Scientist: The target is a redoxin domain-containing protein from an Anaerolineae bacterium: MSKNHPPSWISRLPGTARALIVYDHREEAHTLDSLMGERGLLLVFIGDIWVPGNEHAIRWVNQITRPLIDEGVLSALVTSNAAHTLKGFFASSPMPLTFPLLADSDLRLRYLCAVERRNAIVLIDVHGYLRVRWSIDGADLPGLRSILRSIQSLNLPAR

The starting binder is a nanobody, numbered sequentially along its chain: EVQLVESGGGLVQAGGFLRLSCELRGSTLGDYLFAWFRQAPGKEREFVAGMKDEAFYSEFVKGRFTISRDNAKSTVYLQMSSLKPEDTAIYFCARIDFFGSSGSFYMKIYWGRGTQVTVSS

Here is the predicted structure of the unmutated complex.
């Protein structure tokens, strides 16, 4: 069993993660499998979208989405808000989104990804391994080029 | 300067009702998003209800609270019914302004001073 794990990883998602359904800002249902790209999934965890400064994460994900697709990685932003609240928020915003904004109001997805108290960015590969975690301190997100170089160096497996 | 003035809070028994008012002074409501938030003792401020065109609600108040607006009076309302002790909080009115485009998106929230709602059991 252990001989098939990646060379570096933080944790492995539990079997219950496959059953988790998370709704997005359009109230559409997702699973980790439906969110997963060819090589991976990048989840950006912020708390309540109404906290000033958290909208910086929206800008950040918009900027990295296209380069990540080139690496076979899809992305999503995860909030502690309910789906219908997110729907109202983005119906009122002039901003189109190119990625799902996920409602994690019961914090289930956050706990499954071992993102406890602080906001963070996690990278999950197609086999369910959490490969990297980057901390977010307030509104300070990591540099886009640094993230991309880290992802490229992992040689993520394709599905 | 944006000034939001809440009123209508008070003490009410469980199962009762209240209507909160939020007057925007010095301008019309326009096309801005207005929302109500609340903060219970020892807890973080949480979203309750919002409205620009259609209303939307937190899961804790859906079906019991109604947000509405009166453009002629520059006033936003929160009609609260079937009140529970857990609805006890300071209620804040807010105007939320969105700016920019995909690369420069920015949000600013203007807060009122709040009005106390206390629901006794």
């Amino acid at each position: 069993m252990s001989k098939n794990h990646p060379p570096s990883w933080i944790s492995r998602l539990p079997g219950t993660a496959r059953a988790l359904i998370v709704y997005d800002h359009r109230e559409e249902a997702h699973t980790l499998d439906s969110l997963m790209g060819e090589r991976g999934l990048l989840l950006v965890f912020i708390g309540d979208i109404w906290v000033p400064g958290n909208e910086h994460a929206i800008r950040w994900v918009n900027q990295i989405t296209r380069p990540l697709i080139d690496e076979g990685v899809l992305s999503a932003l995860v909030t502690s808000n309910a789906a219908h609240t997110l729907k109202g928020f983005f119906a009122s915003s002039p901003m189109p989104l190119t990625f799902p904004l996920l409602a994690d109001s019961d914090l289930r997805l956050r706990y499954l990804c071992a993102v406890e108290r602080r906001n963070a960015i996690v990278l999950i590969d197609v086999h369910g391994y959490l490969r990297v975690r980057w901390s977010i301190d307030g509104a300070d997100l990591p540099g886009l080029r640094s993230i991309l170089r880290s992802i490229q160096s992992l040689n993520l497996p394709a599905r | 300067e944006v000034q939001l003035v809440e009123s209508g809070g008070g003490l009410v028994q469980a199962g009762g009702f209240l209507r909160l008012s939020c007057e925007l002074r010095g301008s019309t409501l326009g096309d801005y998003l207005f929302a109500w938030f609340r903060q219970a003792p020892g807890k973080e401020r949480e979203f309750v209800a919002g409205m620009k065109d259609e209303a939307f609600y937190s899961e804790f108040v859906k079906g019991r609270f109604t947000i509405s607006r009166d453009n002629a009076k520059s006033t936003v309302y929160l009609q609260m019914s079937s009140l529970k002790p857990e609805d006890t909080a300071i209620y804040f009115c807010a105007r939320i302004d969105f700016f920019g485009s995909s690369g420069s998106f920015y949000m600013k929230i203007y807060w009122g001073r709040g009005t106390q709602v206390t629901v006794s059991s």

Colleague: All structures and binding changes here are computed predictions, unconfirmed by measurement.

Scientist: What happens to binding with S58N+S101T+G103S?

Colleague: It likely stays put, so the starting design remains the baseline. In CDR3, S103 settles against target Q63, but binder positions 58 and 101 still only graze the target.

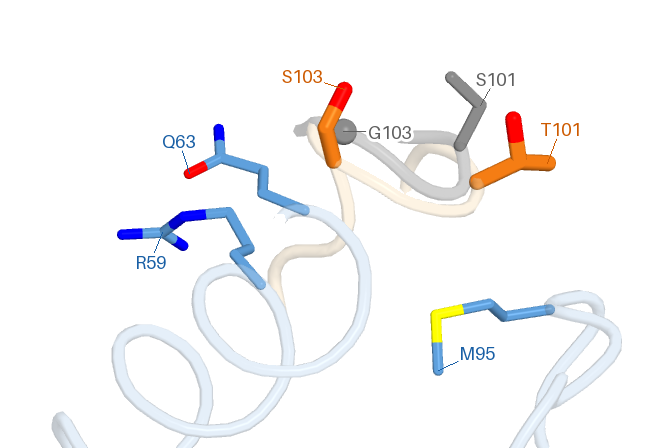
G103S and S101T near target R59, Q63 and M95, with old side chains gray, new ones orange and target residues blue. Throughout, dashed lines are the polar contacts of just the one model drawn; the text follows the consensus of the predictions, so the two can differ.

Scientist: Would you expect Y57M+F98L+F105M to help the binder engage?

Colleague: No, predicted engagement is unaffected. Without its two rings, CDR3 loses several contacts, including position 98's with target P94 and position 105's backbone hydrogen bond to target R59. New packing on target L97 and R59 may compensate.

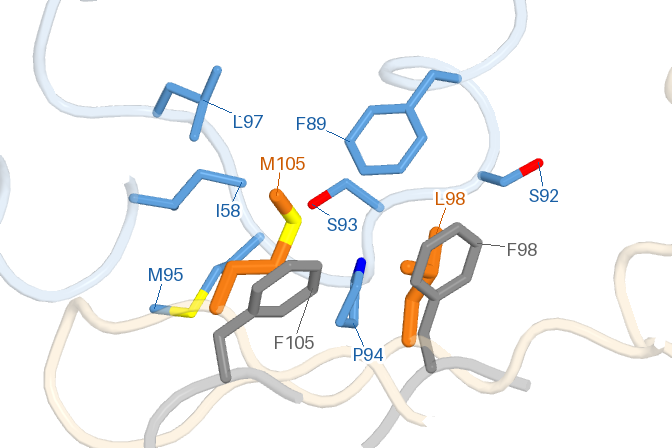
F105M and F98L beside target I58, F89, P94, M95 and L97.

Scientist: Would Y106F bind less well than the baseline?

Colleague: No, it should bind about as well. This CDR3 residue only skims target R59 with or without its hydroxyl, which suggests that group contributes little.

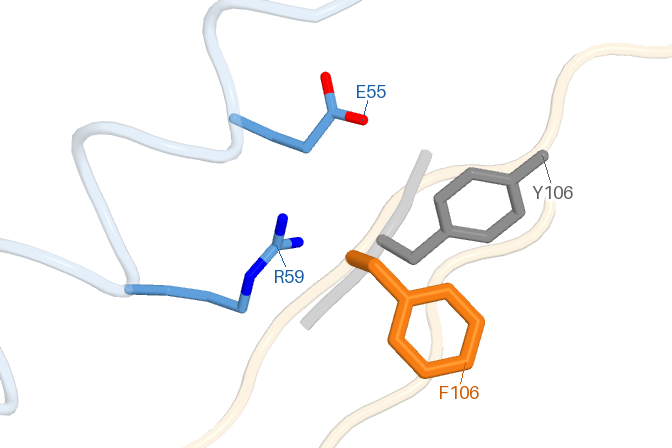
Y106F near target E55 and R59.

Scientist: How does binding shift, if at all, with Y57F+S101Q+S104Y?

Colleague: It isn't predicted to shift. The backbone hydrogen bond at CDR2 position 57 moves from target H84 to T85, and neither new CDR3 side chain finds a firm contact.

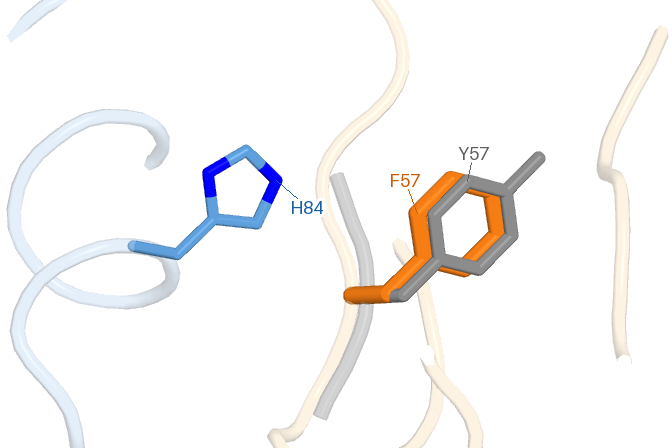
Y57F beside target H84.

Scientist: Will L33A+S104L+M107I let the binder engage more strongly?

Colleague: No, about as strongly in the prediction, so the baseline stands. The binder repositions, and its residues 33, 47 and 96 all leave target W50. That may be offset in CDR3, where L104 meets target N62 and I107 lies against target E55, I58 and F89.

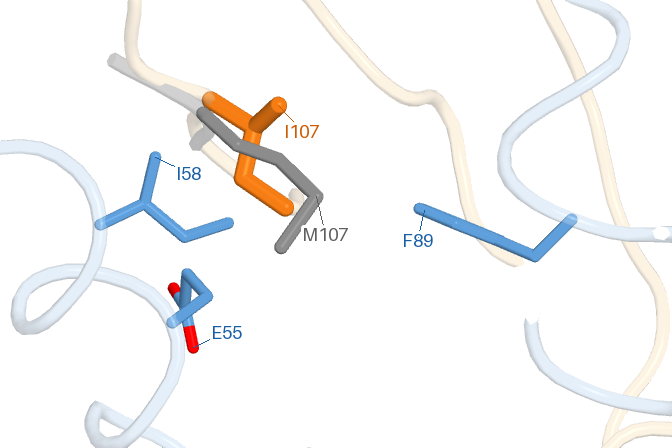
M107I near target E55, I58 and F89, with the old binder laid onto the new pose.

Scientist: What happens to binding with F99Y?

Colleague: It likely goes up, and F99Y joins the baseline. This CDR3 phenylalanine has no lasting contact, and tyrosine merely brushes target P94. The benefit may be indirect, since binder F105 now reaches target S93 and binder Y106 rests on target R59, although binder M107 loses its backbone hydrogen bond to target E55.

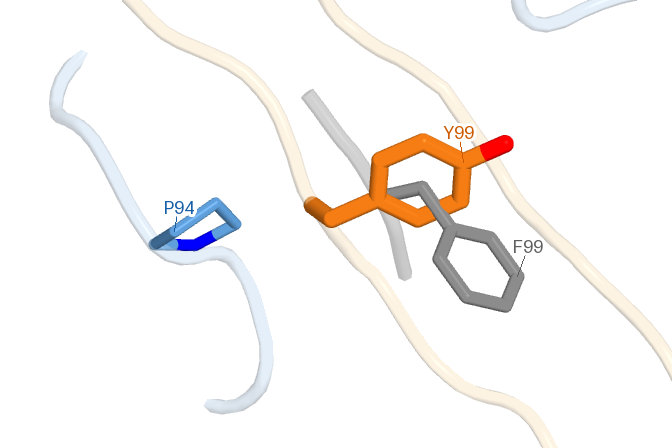
F99Y near target P94.

Scientist: Would you expect L33F+G100R+Y106F to help?

Colleague: No, it should hinder engagement greatly. In CDR1, F33 keeps target W50 but loses S92, while binder F56 comes off W50. Binder R100 reaches target M95, and position 106 stays on target R59. Crowding around W50 is plausible, but the arginine could also be responsible.

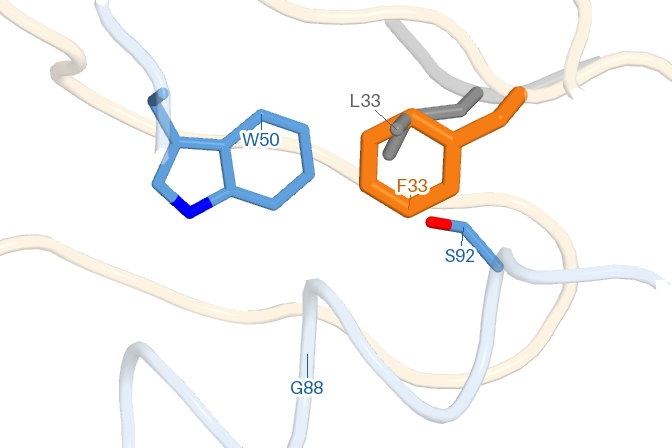
L33F beside target W50, G88 and S92.

Scientist: Would L33F+F56T+S101A bind less well than the baseline?

Colleague: Yes, it is predicted to bind less well. Binder positions 33 and 101 keep their contacts here. In CDR2, threonine 56 touches target T85 and G88 but gives up W50 and H84, so the missing ring is a reasonable suspect.

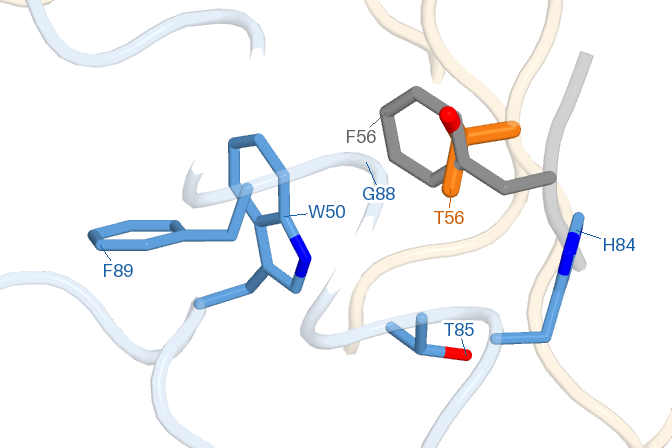
F56T near target W50, H84, T85 and G88.

Scientist: Can you tell me how binding shifts with A55F?

Colleague: It shifts sharply downward in the prediction. This CDR2 alanine hardly meets target H84, and the mutation actually adds a backbone hydrogen bond there. The contacts don't explain the drop; perhaps the loop accommodates a bulky ring poorly.

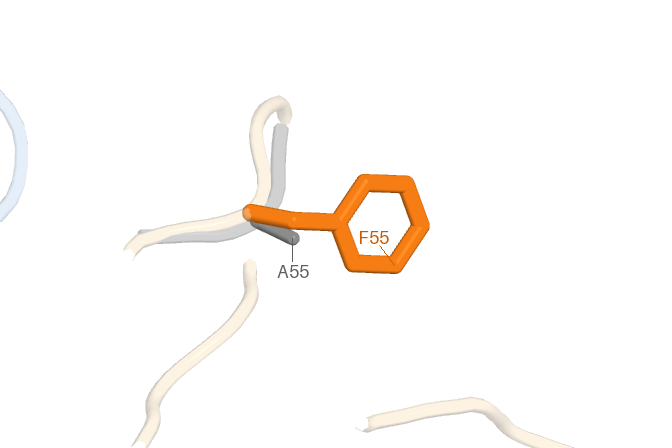
A55F, with no target residue close enough to be drawn.

Scientist: Will M107R let the binder engage more strongly?

Colleague: No, the modelled strength is about the same, so it isn't kept. This CDR3 arginine adds a salt bridge with target E55 and hydrogen bonds to the backbone of target I49 and W50. Lost contacts with target T85 and S93, or the cost of stripping water from a charge, may cancel the gain.

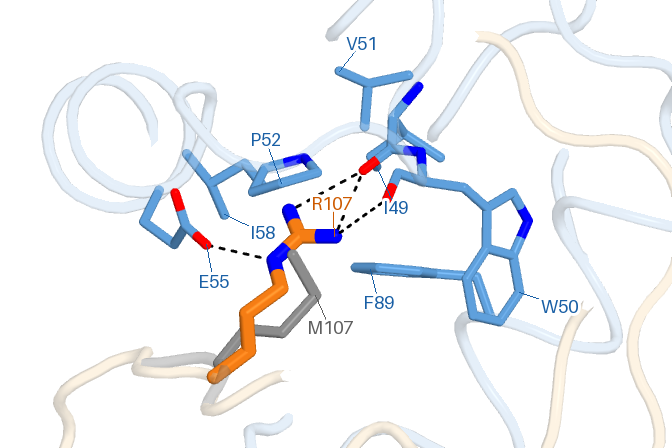
M107R among target I49, W50, P52 and E55.

Scientist: What happens to binding with F98L alone?

Colleague: It likely goes down. Binder F98 spans target W50, F89, S92, S93 and P94, whereas leucine retains only F89 and S92. A broad ring seems to cover this patch better, though the earlier combination tolerates leucine in a different background.

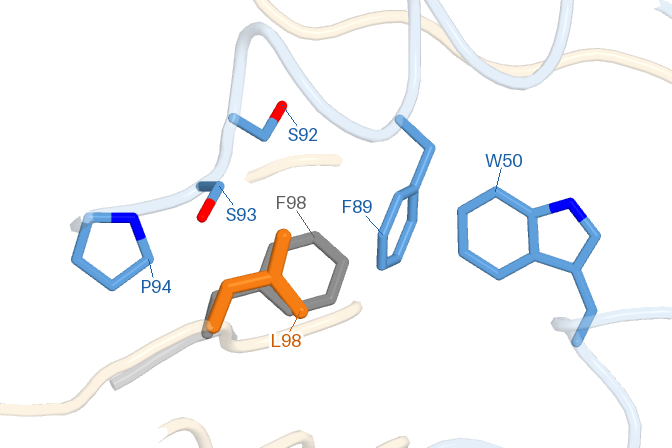
F98L against target W50, F89, S92, S93 and P94.

Scientist: Would you expect F98W+Y99F+S101G to help?

Colleague: No, it should hinder engagement. Despite its size, binder W98 misses target W50 and S92, and binder F105 slips off target E55, I58 and F89. The design also undoes the favorable F99Y and removes a serine, so tryptophan can't be singled out.

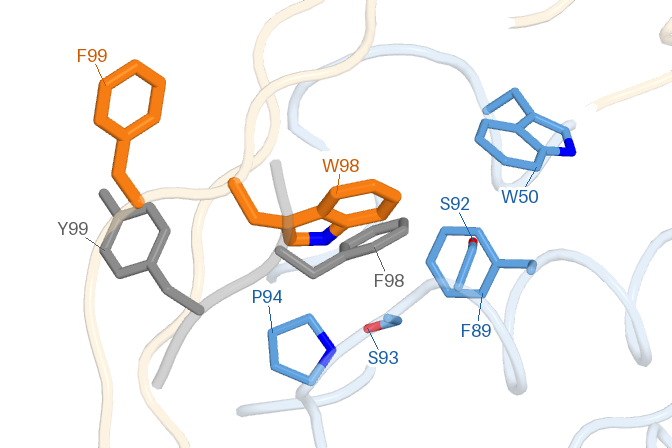
F98W and Y99F near target W50, F89, S92, S93 and P94.

Scientist: Would F56H+G100S+S101I bind less well than the baseline?

Colleague: Yes, far less well, by prediction. Binder H56 hydrogen-bonds to the backbone of target H84 but, like threonine, abandons target W50. A polar bond may be a poor substitute for that packing. The CDR3 mutations could matter too, with I101 losing touch with target M95.

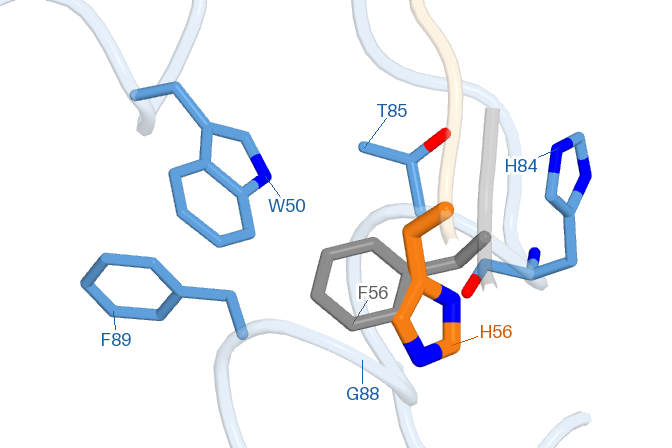
F56H near target W50, H84 and G88.

Scientist: How does binding shift, if at all, with S101V?

Colleague: Computed binding shifts downward. The serine's contact with target M95 is faint, yet with valine both L33 and F56 of the binder lose target W50. A branched side chain may reshape CDR3 and unsettle distant contacts, although the similarly branched threonine is tolerated in an earlier combination.

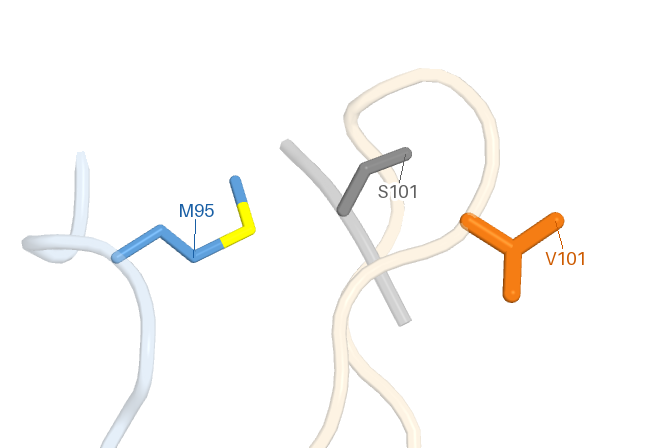
S101V near target M95.

Scientist: Will G100F+S104D+M107R let the binder engage more strongly?

Colleague: Yes, stronger engagement is expected, and all three enter the baseline. Where glycine offers no side chain, binder F100 lies across the nonpolar target P94, M95 and P96. Binder D104 sits near the oppositely charged target R59, and binder R107 bonds with target I49, W50, N54 and E55. Since M107R alone changes little, the gain presumably needs at least one of its companions.

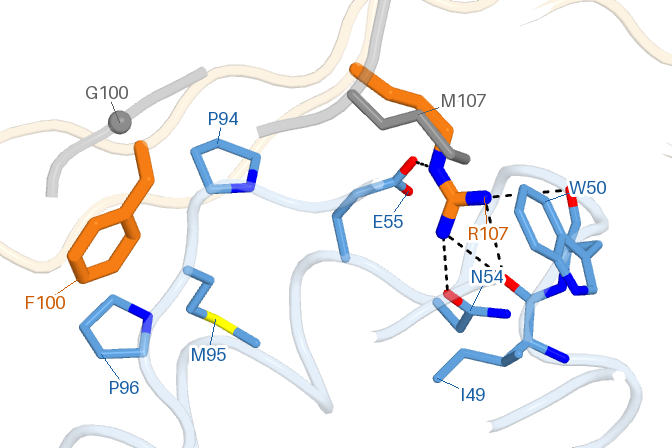
M107R and G100F with target I49, W50, N54, E55, P94, M95 and P96.

Scientist: What happens to binding with F100W+D104V+F105T?

Colleague: It likely falls steeply. Binder W100 covers the same stretch as phenylalanine, and binder V104 leans on target R59 without a complementary charge. Binder T105 keeps only target M95, giving up E55, I58, F89 and the backbone hydrogen bond to R59. That loss may matter most, but it isn't isolated.

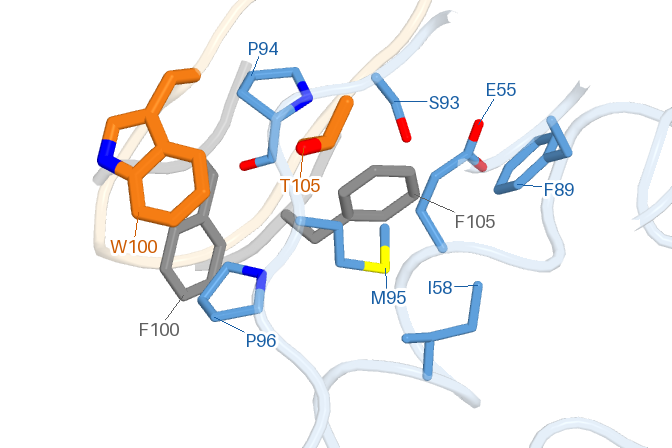
F105T and F100W near target E55, I58, F89, P94, M95 and P96.

Scientist: Would you expect Y57L+Y106G+I109V to help?

Colleague: Yes, it should help, and all three are kept. Both binder tyrosines are peripheral, as are their smaller replacements. In CDR3, V109 preserves the contact with target P52, which binder R107 now also reaches. These small changes don't clearly explain the gain.

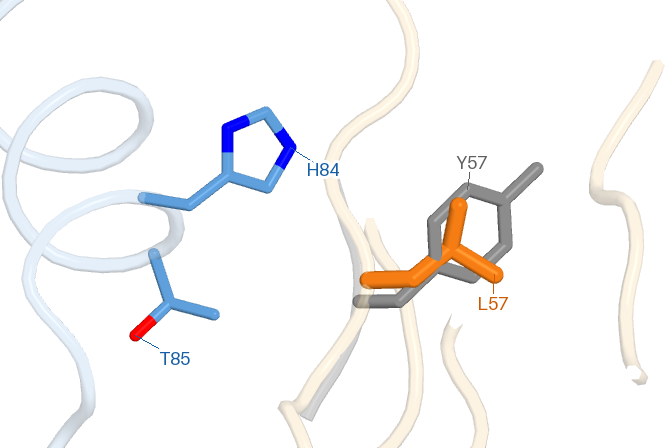
Y57L near target H84 and T85.

Scientist: Which design is best overall?

Colleague: The one carrying Y57L+F99Y+G100F+S104D+Y106G+M107R+I109V, which has a confidently modelled interface and is predicted to bind far better than the start: EVQLVESGGGLVQAGGFLRLSCELRGSTLGDYLFAWFRQAPGKEREFVAGMKDEAFLSEFVKGRFTISRDNAKSTVYLQMSSLKPEDTAIYFCARIDFYFSSGDFGRKVYWGRGTQVTVSS

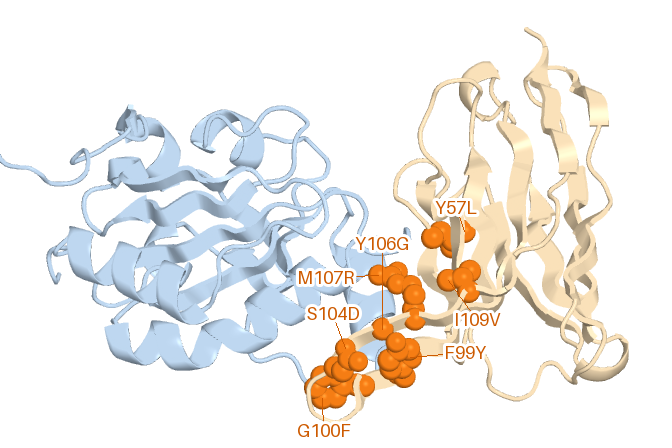
The final complex, with the target pale blue, the binder pale orange and side chains that differ from the start as orange spheres.

Scientist: So what does this target want from a binder?

Colleague: The predictions favor a nonpolar cradle for target W50, built from binder L33, F37, F47, F56, I96 and F98. They also favor CDR3 rings: F98 extending over target F89 and S92 to P94, F100 along target P94 to P96, and F105 against target I58, F89 and M95. Tyrosine is preferred to phenylalanine at binder position 99.

Complementary charges border that packing, with binder R107 and D104 forming salt bridges to target E55 and R59 respectively in the final model, though their benefit appears only in combination with F100. Binder V109 and W111 cover target P52, and binder positions 57 and 106 need no ring.

In the binder, the predictions argue against phenylalanine at 55, leucine at 98 and valine at 101. Less certainly, because the mutations come in groups, they discourage enlarging L33 or trading F56 or F105 for a smaller, polar side chain.